Minibinder mutations against a helix-turn-helix domain protein

The target is a protein containing a helix-turn-helix domain.

Target sequence: MKKFGEYVKLLREGKRISLRKFCLELEYDPSNWSKIERGMLPPPKSKQFLTRIGEVLGLNEESEEFYYLLDSAAAAHVPAELVENEEFLDILPVFFRASRGDNPTNKELENLINLLKNS

Starting binder sequence: SKYHEYVEDLVILLFHLNLLKKKLKESKDKDERKKIKKDIKLAKKLARVILKEIESGSEEKDEEIQELKEEVKNSANGKLYQYIRSFLYKAFNN

Co-folded model of the target and the binder:
Amino acid sequence: MKKFGEYVKLLREGKRISLRKFCLELEYDPSNWSKIERGMLPPPKSKQFLTRIGEVLGLNEESEEFYYLLDSAAAAHVPAELVENEEFLDILPVFFRASRGDNPTNKELENLINLLKNS
Amino acid sequence: SKYHEYVEDLVILLFHLNLLKKKLKESKDKDERKKIKKDIKLAKKLARVILKEIESGSEEKDEEIQELKEEVKNSANGKLYQYIRSFLYKAFNN
């Protein structure tokens, strides 16, 4: 899973939205947002603010891209001792999807099962 | 539906098992190590029962699953289990 800042930067640049224009729309400090995109500050916690970010990026609220935005923000706030490696970081979307009432993919479930059996 | 709860439980158990294994590697106290090993066995037993229910599409053993979950919560490292659970649900709800 991409980190939140990397993902937002890719989406923003893909839509040819400058940092300054993006931050003007969000009423957010461009210097601090630059730090968020570079992984130097944590992403926002507010789902309301994350929804506004998705709106400025043109994401539909029930799209996979919008859920990826929410999940990458949530993952950044999980304690580092829980997500020591990429394998456990990639498991977090399985938990978040299940908590939304959505099924994991067969590949995601197989990965979870294999990790559990190798524990 | 119990299916989504079971998937959530497996993820929580994966993180719990990972942290228990780390704790075991760092522990030098014989009694503490014995308790950690017991807790690992309990968590693995719970995971196996849940996996069987997911694979069969069944909820027949739900009472056993809920009893094992209570045993994990009341185990020597039950606070670690609840800590993991608390953080994952908090991350989702933020």

Every structure and binding outcome described here is a computational prediction rather than a measurement.

1. The first round pairs V11→F and Y89→Q on the binder. V11, in helix 1, sits against target I91, V94, F95 and L112, while Y89, in helix 4, rests on target F95. The pair is predicted to diminish binding sharply, so the starting sequence remains the working design. F11 keeps valine's partners, but Q89 only grazes target F95, and binder H4 and I12 lose some packing. The bulky ring may push helix 1 out of position, though either mutation could be responsible.

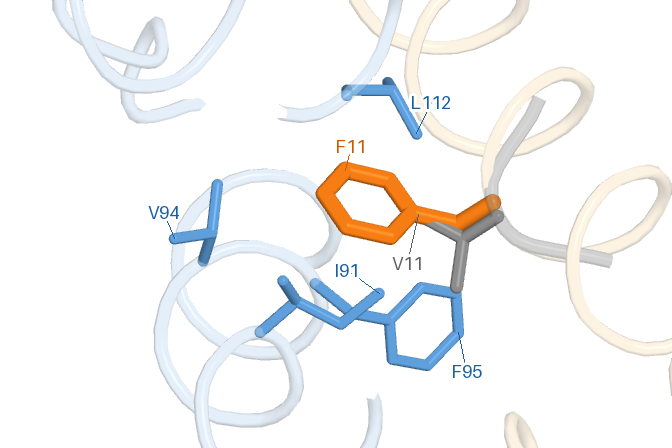
V11→F beside target I91, V94, F95 and L112, with the old side chain in gray, the new one in orange and target residues in blue. Only one of the repeated predictions is pictured each time, with dashes for its possible hydrogen bonds; the text follows the consensus of the predictions, so the two can differ.

2. Next come Y3→F and E8→R, both in helix 1. Y3 lies on target N103 and P104; E8 touches target F95, A98 and S99 and hydrogen-bonds to the serine's side chain and backbone. Predicted binding is about the same, and neither mutation is kept. F3 makes the same contacts without a hydroxyl. R8 retains the packing and bonds to the target's A98 backbone instead, which suggests that a negative charge is not essential here.

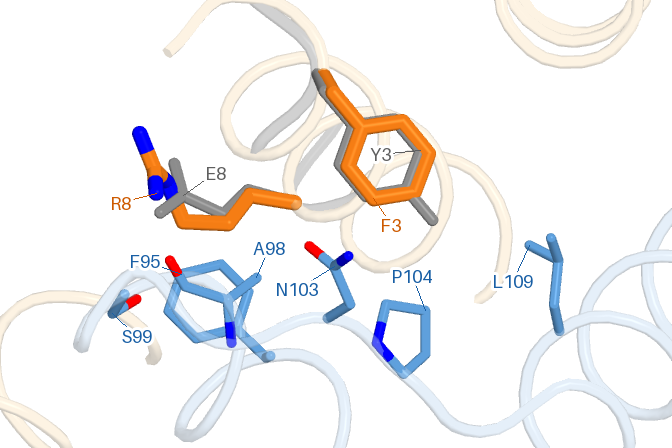
E8→R and Y3→F near target F95, A98, S99, N103 and P104.

3. This round combines A47→L in helix 2 with Y83→S in helix 4. A47 hardly reaches target L116, and Y83 only brushes target P79 and E81. The mutations are predicted to be harmless but bring no gain, so the working design stands. L47 now rests against target L116, S83 has no stable partner, and binder E8 slips off target A98. Both positions seem peripheral, although a small gain and loss could be cancelling.

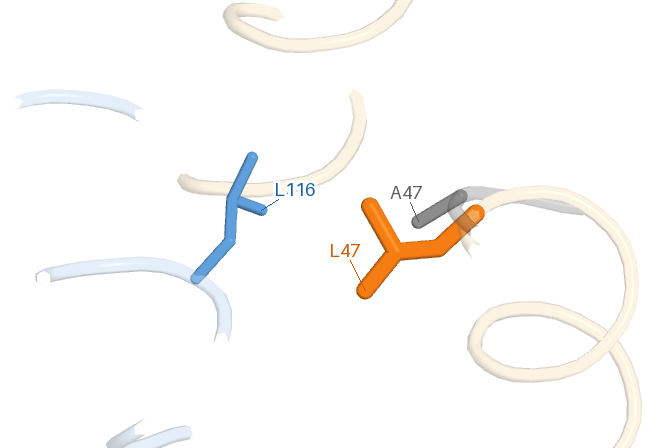
A47→L next to target L116.

4. I84→K and F92→L both alter helix 4. I84 leans on target L82, while F92 covers target F96, S99 and R100 and makes a backbone hydrogen bond to target K47. The modelled interface deteriorates, and both are dropped. L92 loses the links to target R100 and K47. K84 still touches target L82, but binder F15 and L19 no longer do, even as binder F87 moves in. A smaller side chain at 92 or a charge beside the target's leucine could each explain the cost.

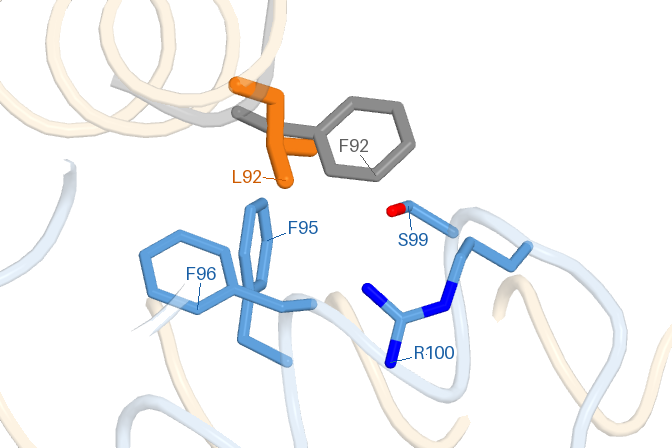
F92→L with target F95, F96, S99 and R100.

5. Now the mutations are Y89→R and N94→D. Y89 contacts target F95, and N94, the binder's last residue, lightly touches target K45 and K47. Binding is predicted to hold steady, and the working design is unchanged. R89 makes only glancing contact with target F95, and D94 stays loosely associated with the lysines despite its complementary charge. The tyrosine's packing thus looks dispensable, which points suspicion toward V11→F in round 1.

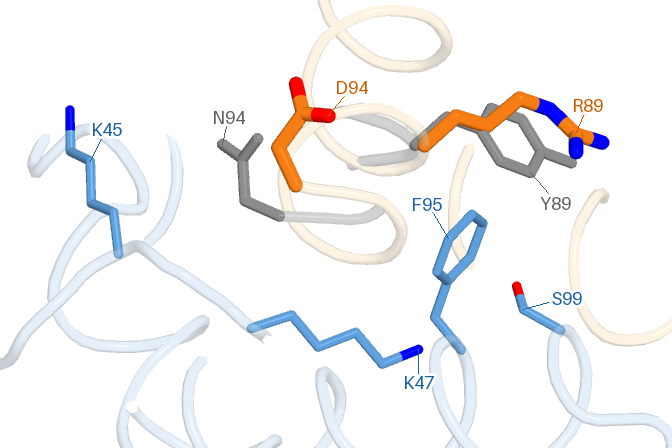
N94→D and Y89→R near target K45, K47, F95 and S99.

6. H4→N and F15→I are tried together in helix 1. H4 fits against target A98, G101 and D102, with hydrogen bonds to N103 and the G101 backbone. F15 meets target L82, F88 and L92. The modelled interface is neither better nor worse, so the pair is set aside. N4 swaps the histidine's hydrogen bonds for a bond to the target's D102 backbone. I15 loses target L92, while binder Y83 picks up target L82. Smaller residues of similar polarity apparently suffice at both sites.

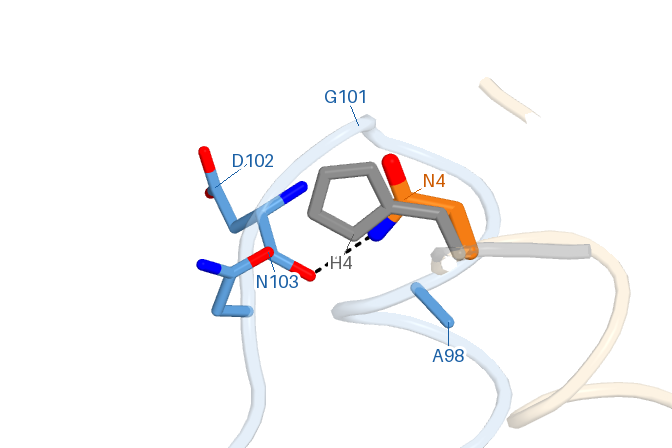
H4→N beside target A98, G101, D102 and N103.

7. H4→N returns, this time with N94→Q. As before, H4 engages target A98 and the G101 to N103 loop, and N94 skims target K45 and K47. The prediction shows no real change, and neither is adopted. N4 again bonds to the target's D102 backbone. Q94 brushes a wider area, including target L50 and A74, without settling anywhere, as might be expected of a flexible chain end.

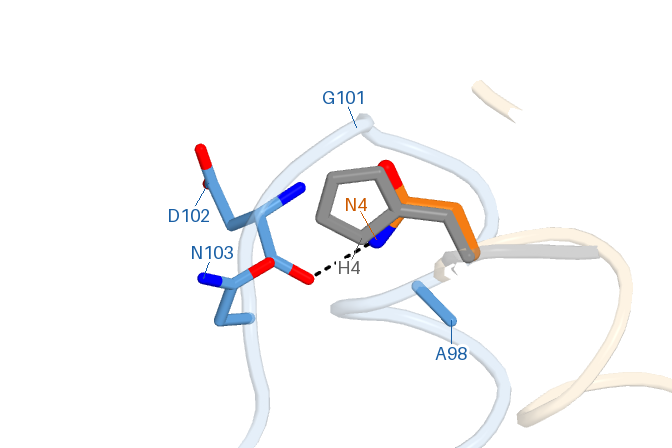
H4→N with target A98 and loop residues G101, D102 and N103.

8. Y3→G and I12→V each remove bulk from helix 1, where Y3 lies against target N103 and P104 and I12 against target F95. This trimming is predicted to be harmless, though it earns no place in the working design. G3 has no lasting contact, V12 scarcely reaches target F95, and binder L14 loses target F88. These contacts probably lie at the rim of the interface and contribute little.

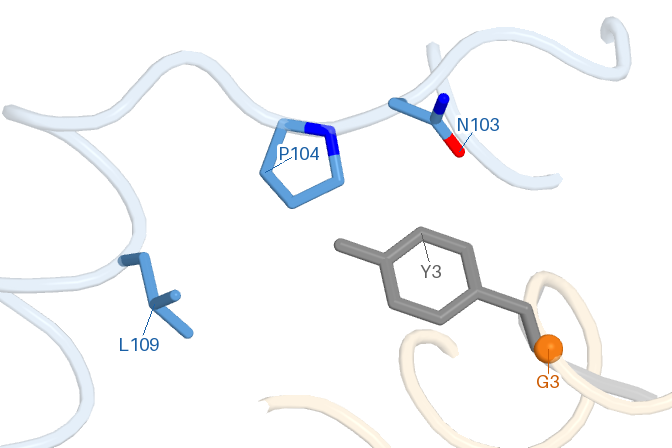
Y3→G near target N103, P104 and L109.

9. Here L10→A accompanies V11→F. L10 nestles against target L112 and L116, and V11 against target I91, V94, F95 and L112. The combination is predicted to be harmful and is discarded. A10 nearly loses both leucines, F11 trades target V94 for L92, and binder helix 2 gains contact with target L116 and K117. Shrinking the neighbour evidently does not rescue F11. Both designs with this ring fare poorly, suggesting a site sized for valine, though the mutation is never tested alone.

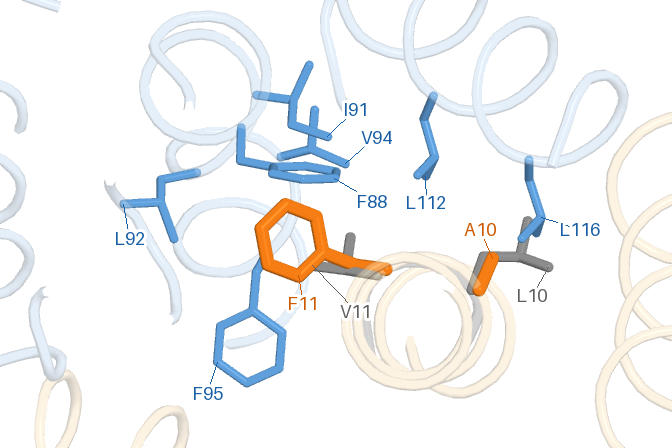
V11→F and L10→A among target I91, L92, V94, F95, L112 and L116.

10. The next pair is L10→F and Y83→R. L10 contacts target L112 and L116, while Y83 just grazes target P79 and E81. Together they are predicted to boost binding, and both enter the working design. F10 keeps both leucines, whereas R83 finds no consistent partner. Binder F15, K44 and A47 gain packing on target I91, S119 and L116, respectively, though binder L14 loses target F88. Fuller coverage of the leucines by the ring is a plausible reason, but the two mutations are not separated.

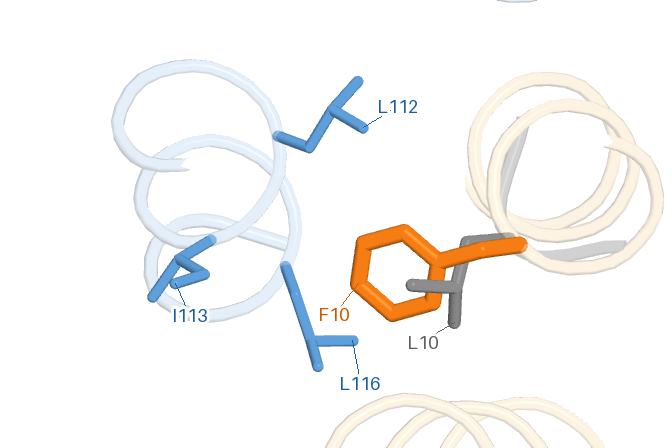
L10→F beside target L112, I113 and L116.

11. On this new background, F15→I is combined with F87→E. F15 currently touches target L82, F88, I91 and L92, and F87, in helix 4, touches target P79 and L82. The modelled interface improves, so both are carried forward. I15 makes only faint contacts, and E87 keeps the old ring's partners. Binder R83 now forms a salt bridge with target E81, and binder L88 gains target L92. Removing the rings may let helix 4 settle more favorably. F15→I brought no gain in round 6, but the different context leaves the credit uncertain.

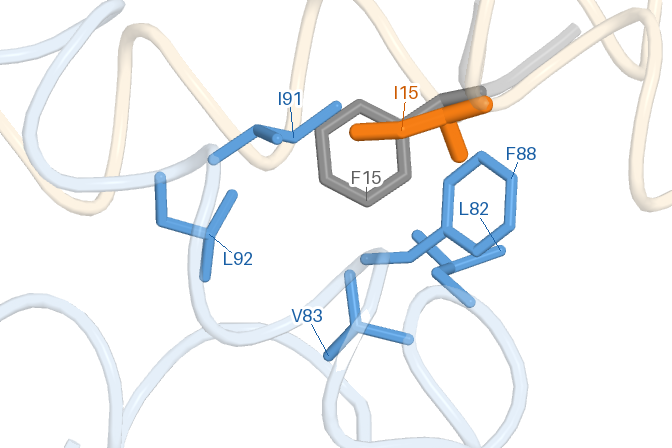
F15→I with target L82, V83, F88, I91 and L92.

12. I54→A and L88→K follow. I54, in helix 2, rests on target L109, and L88, in helix 4, sits among target V78, L92 and F95. The pair is predicted to be very harmful, and the working design keeps both original residues. A54 no longer holds on to the target, and K88 loses target V78 while staying against L92 and F95. Burying a charge among nonpolar side chains is a likely cost, and the lost isoleucine packing may add to it.

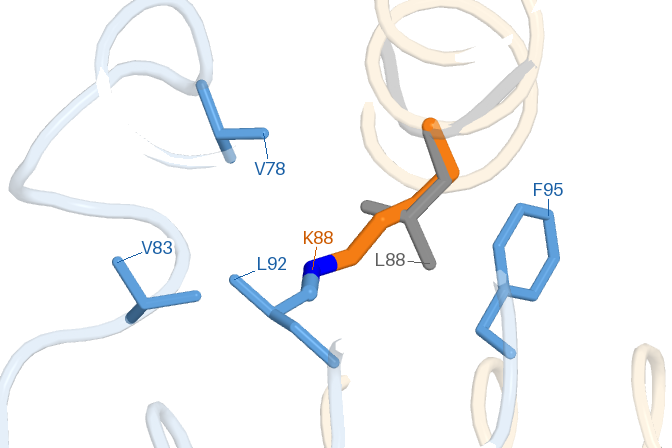
L88→K amid target V78, V83, L92 and F95.

13. This round makes Y3→P and R83→Q. Y3 touches target N103 and P104, and R83 forms the salt bridge to target E81. Predicted binding hardly moves, and neither mutation is retained. P3 has no persistent contact, and Q83 gives up the bridge, merely brushing target L82. The bridge therefore seems unlikely to be the main source of the gain in round 11, perhaps because exposed ion pairs compete with water.

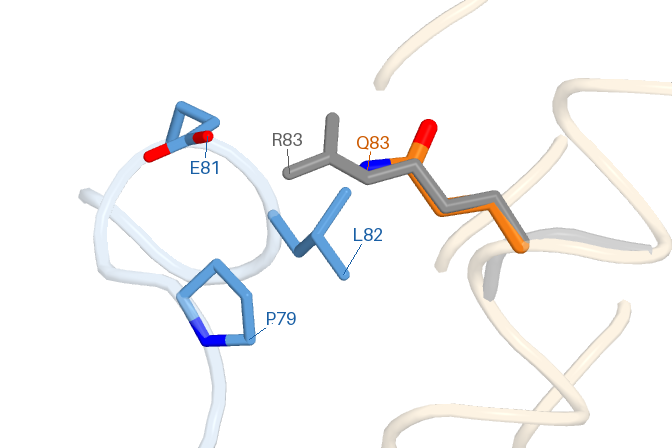
R83→Q near target P79, E81 and L82.

14. E8→Q is paired with K44→L. E8 packs against target F95 and S99 and hydrogen-bonds to the serine. K44, in helix 2, touches the target's terminal S119 and bonds to its backbone. The modelled interface comes out about level, leaving the working design as it is. Q8 keeps the bond to the target's S99 side chain and adds packing on A98, while L44 only skims target L116 and S119. Glutamine seems an adequate substitute at 8, and the bond to the target's tail looks optional.

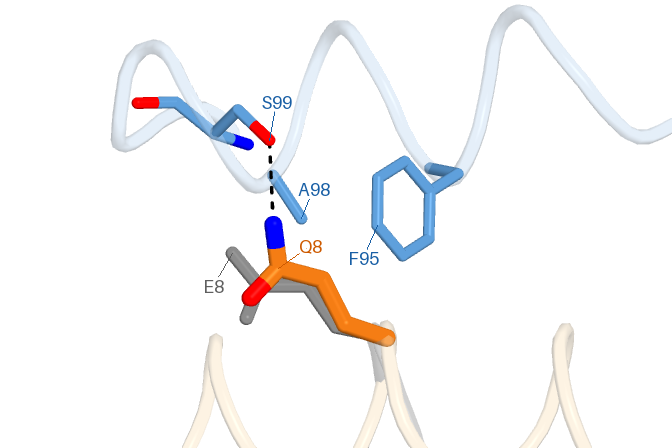
E8→Q beside target F95, A98 and S99.

15. The mutations here are V7→I and Y89→M. V7, in helix 1, contacts target A98 and P104, and Y89 contacts target F95. They are predicted to be harmless without being helpful, and are not kept. Both new side chains retain the old partners. Binder A91 gains target A74, while binder E8 loses part of its hold on target S99. Conservative hydrophobic replacements appear to fit at both positions.

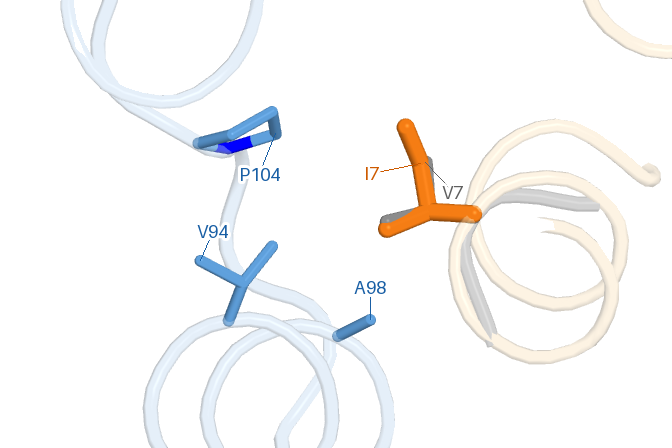
V7→I with target V94, A98 and P104.

16. F10→N and F92→G replace aromatic residues in helices 1 and 4. F10 covers target L112 and L116, and F92 covers target F96, S99 and R100. The pair is predicted to diminish binding and is dropped. N10 retains only target L116, binder L14 also loses target L112, and G92 makes just slight contact with target A74 and F96. Lost hydrophobic coverage probably explains the result, in keeping with rounds 4 and 9, though neither position is isolated.

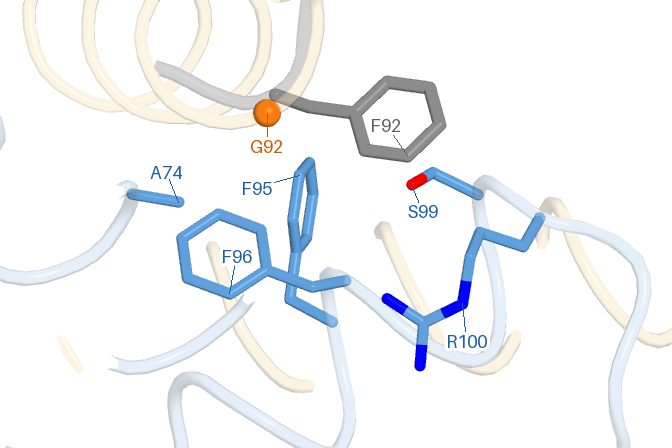
F92→G near target A74, F95, F96, S99 and R100.

The best design overall is the working design from round 11, carrying L10→F, F15→I, Y83→R and F87→E. It is predicted to bind far better than the start, and its interface is modelled with confidence.

Final binder sequence: SKYHEYVEDFVILLIHLNLLKKKLKESKDKDERKKIKKDIKLAKKLARVILKEIESGSEEKDEEIQELKEEVKNSANGKLYQRIRSELYKAFNN

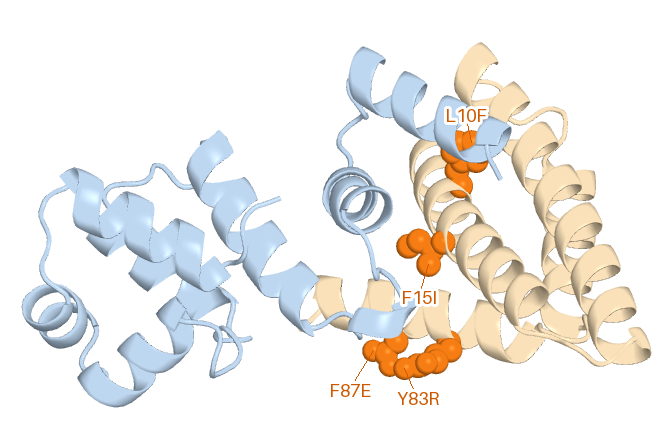
The whole final complex, with the target in pale blue, the binder in pale orange and the side chains that differ from the start as orange spheres.

For this target, the predictions favor a hydrophobic core with carefully sized side chains. On binder helix 1, that means a large nonpolar residue such as F10 over target L112 and L116, and a compact V11 against target I91, V94, F95 and L112. Binder L14 adjoins this patch but is never varied. On helix 4, they favor aliphatic L88 among target V78, L92 and F95, and aromatic F92 across target F96, S99 and R100. Binder I54, against target L109, and I84, near target L82, are best left nonpolar.

Rings are unnecessary at binder positions 15 and 87, where isoleucine and glutamate together are predicted to be helpful. Positions 3, 4, 8, 44, 47, 83, 89 and 94 tolerate the replacements tried in the neutral rounds, and 7 and 12 accept similar aliphatic residues. The predictions argue against a ring at 11, lysine at 84 or 88, and smaller side chains at 10, 54 or 92, with the caveat that each of these is seen only alongside a second mutation.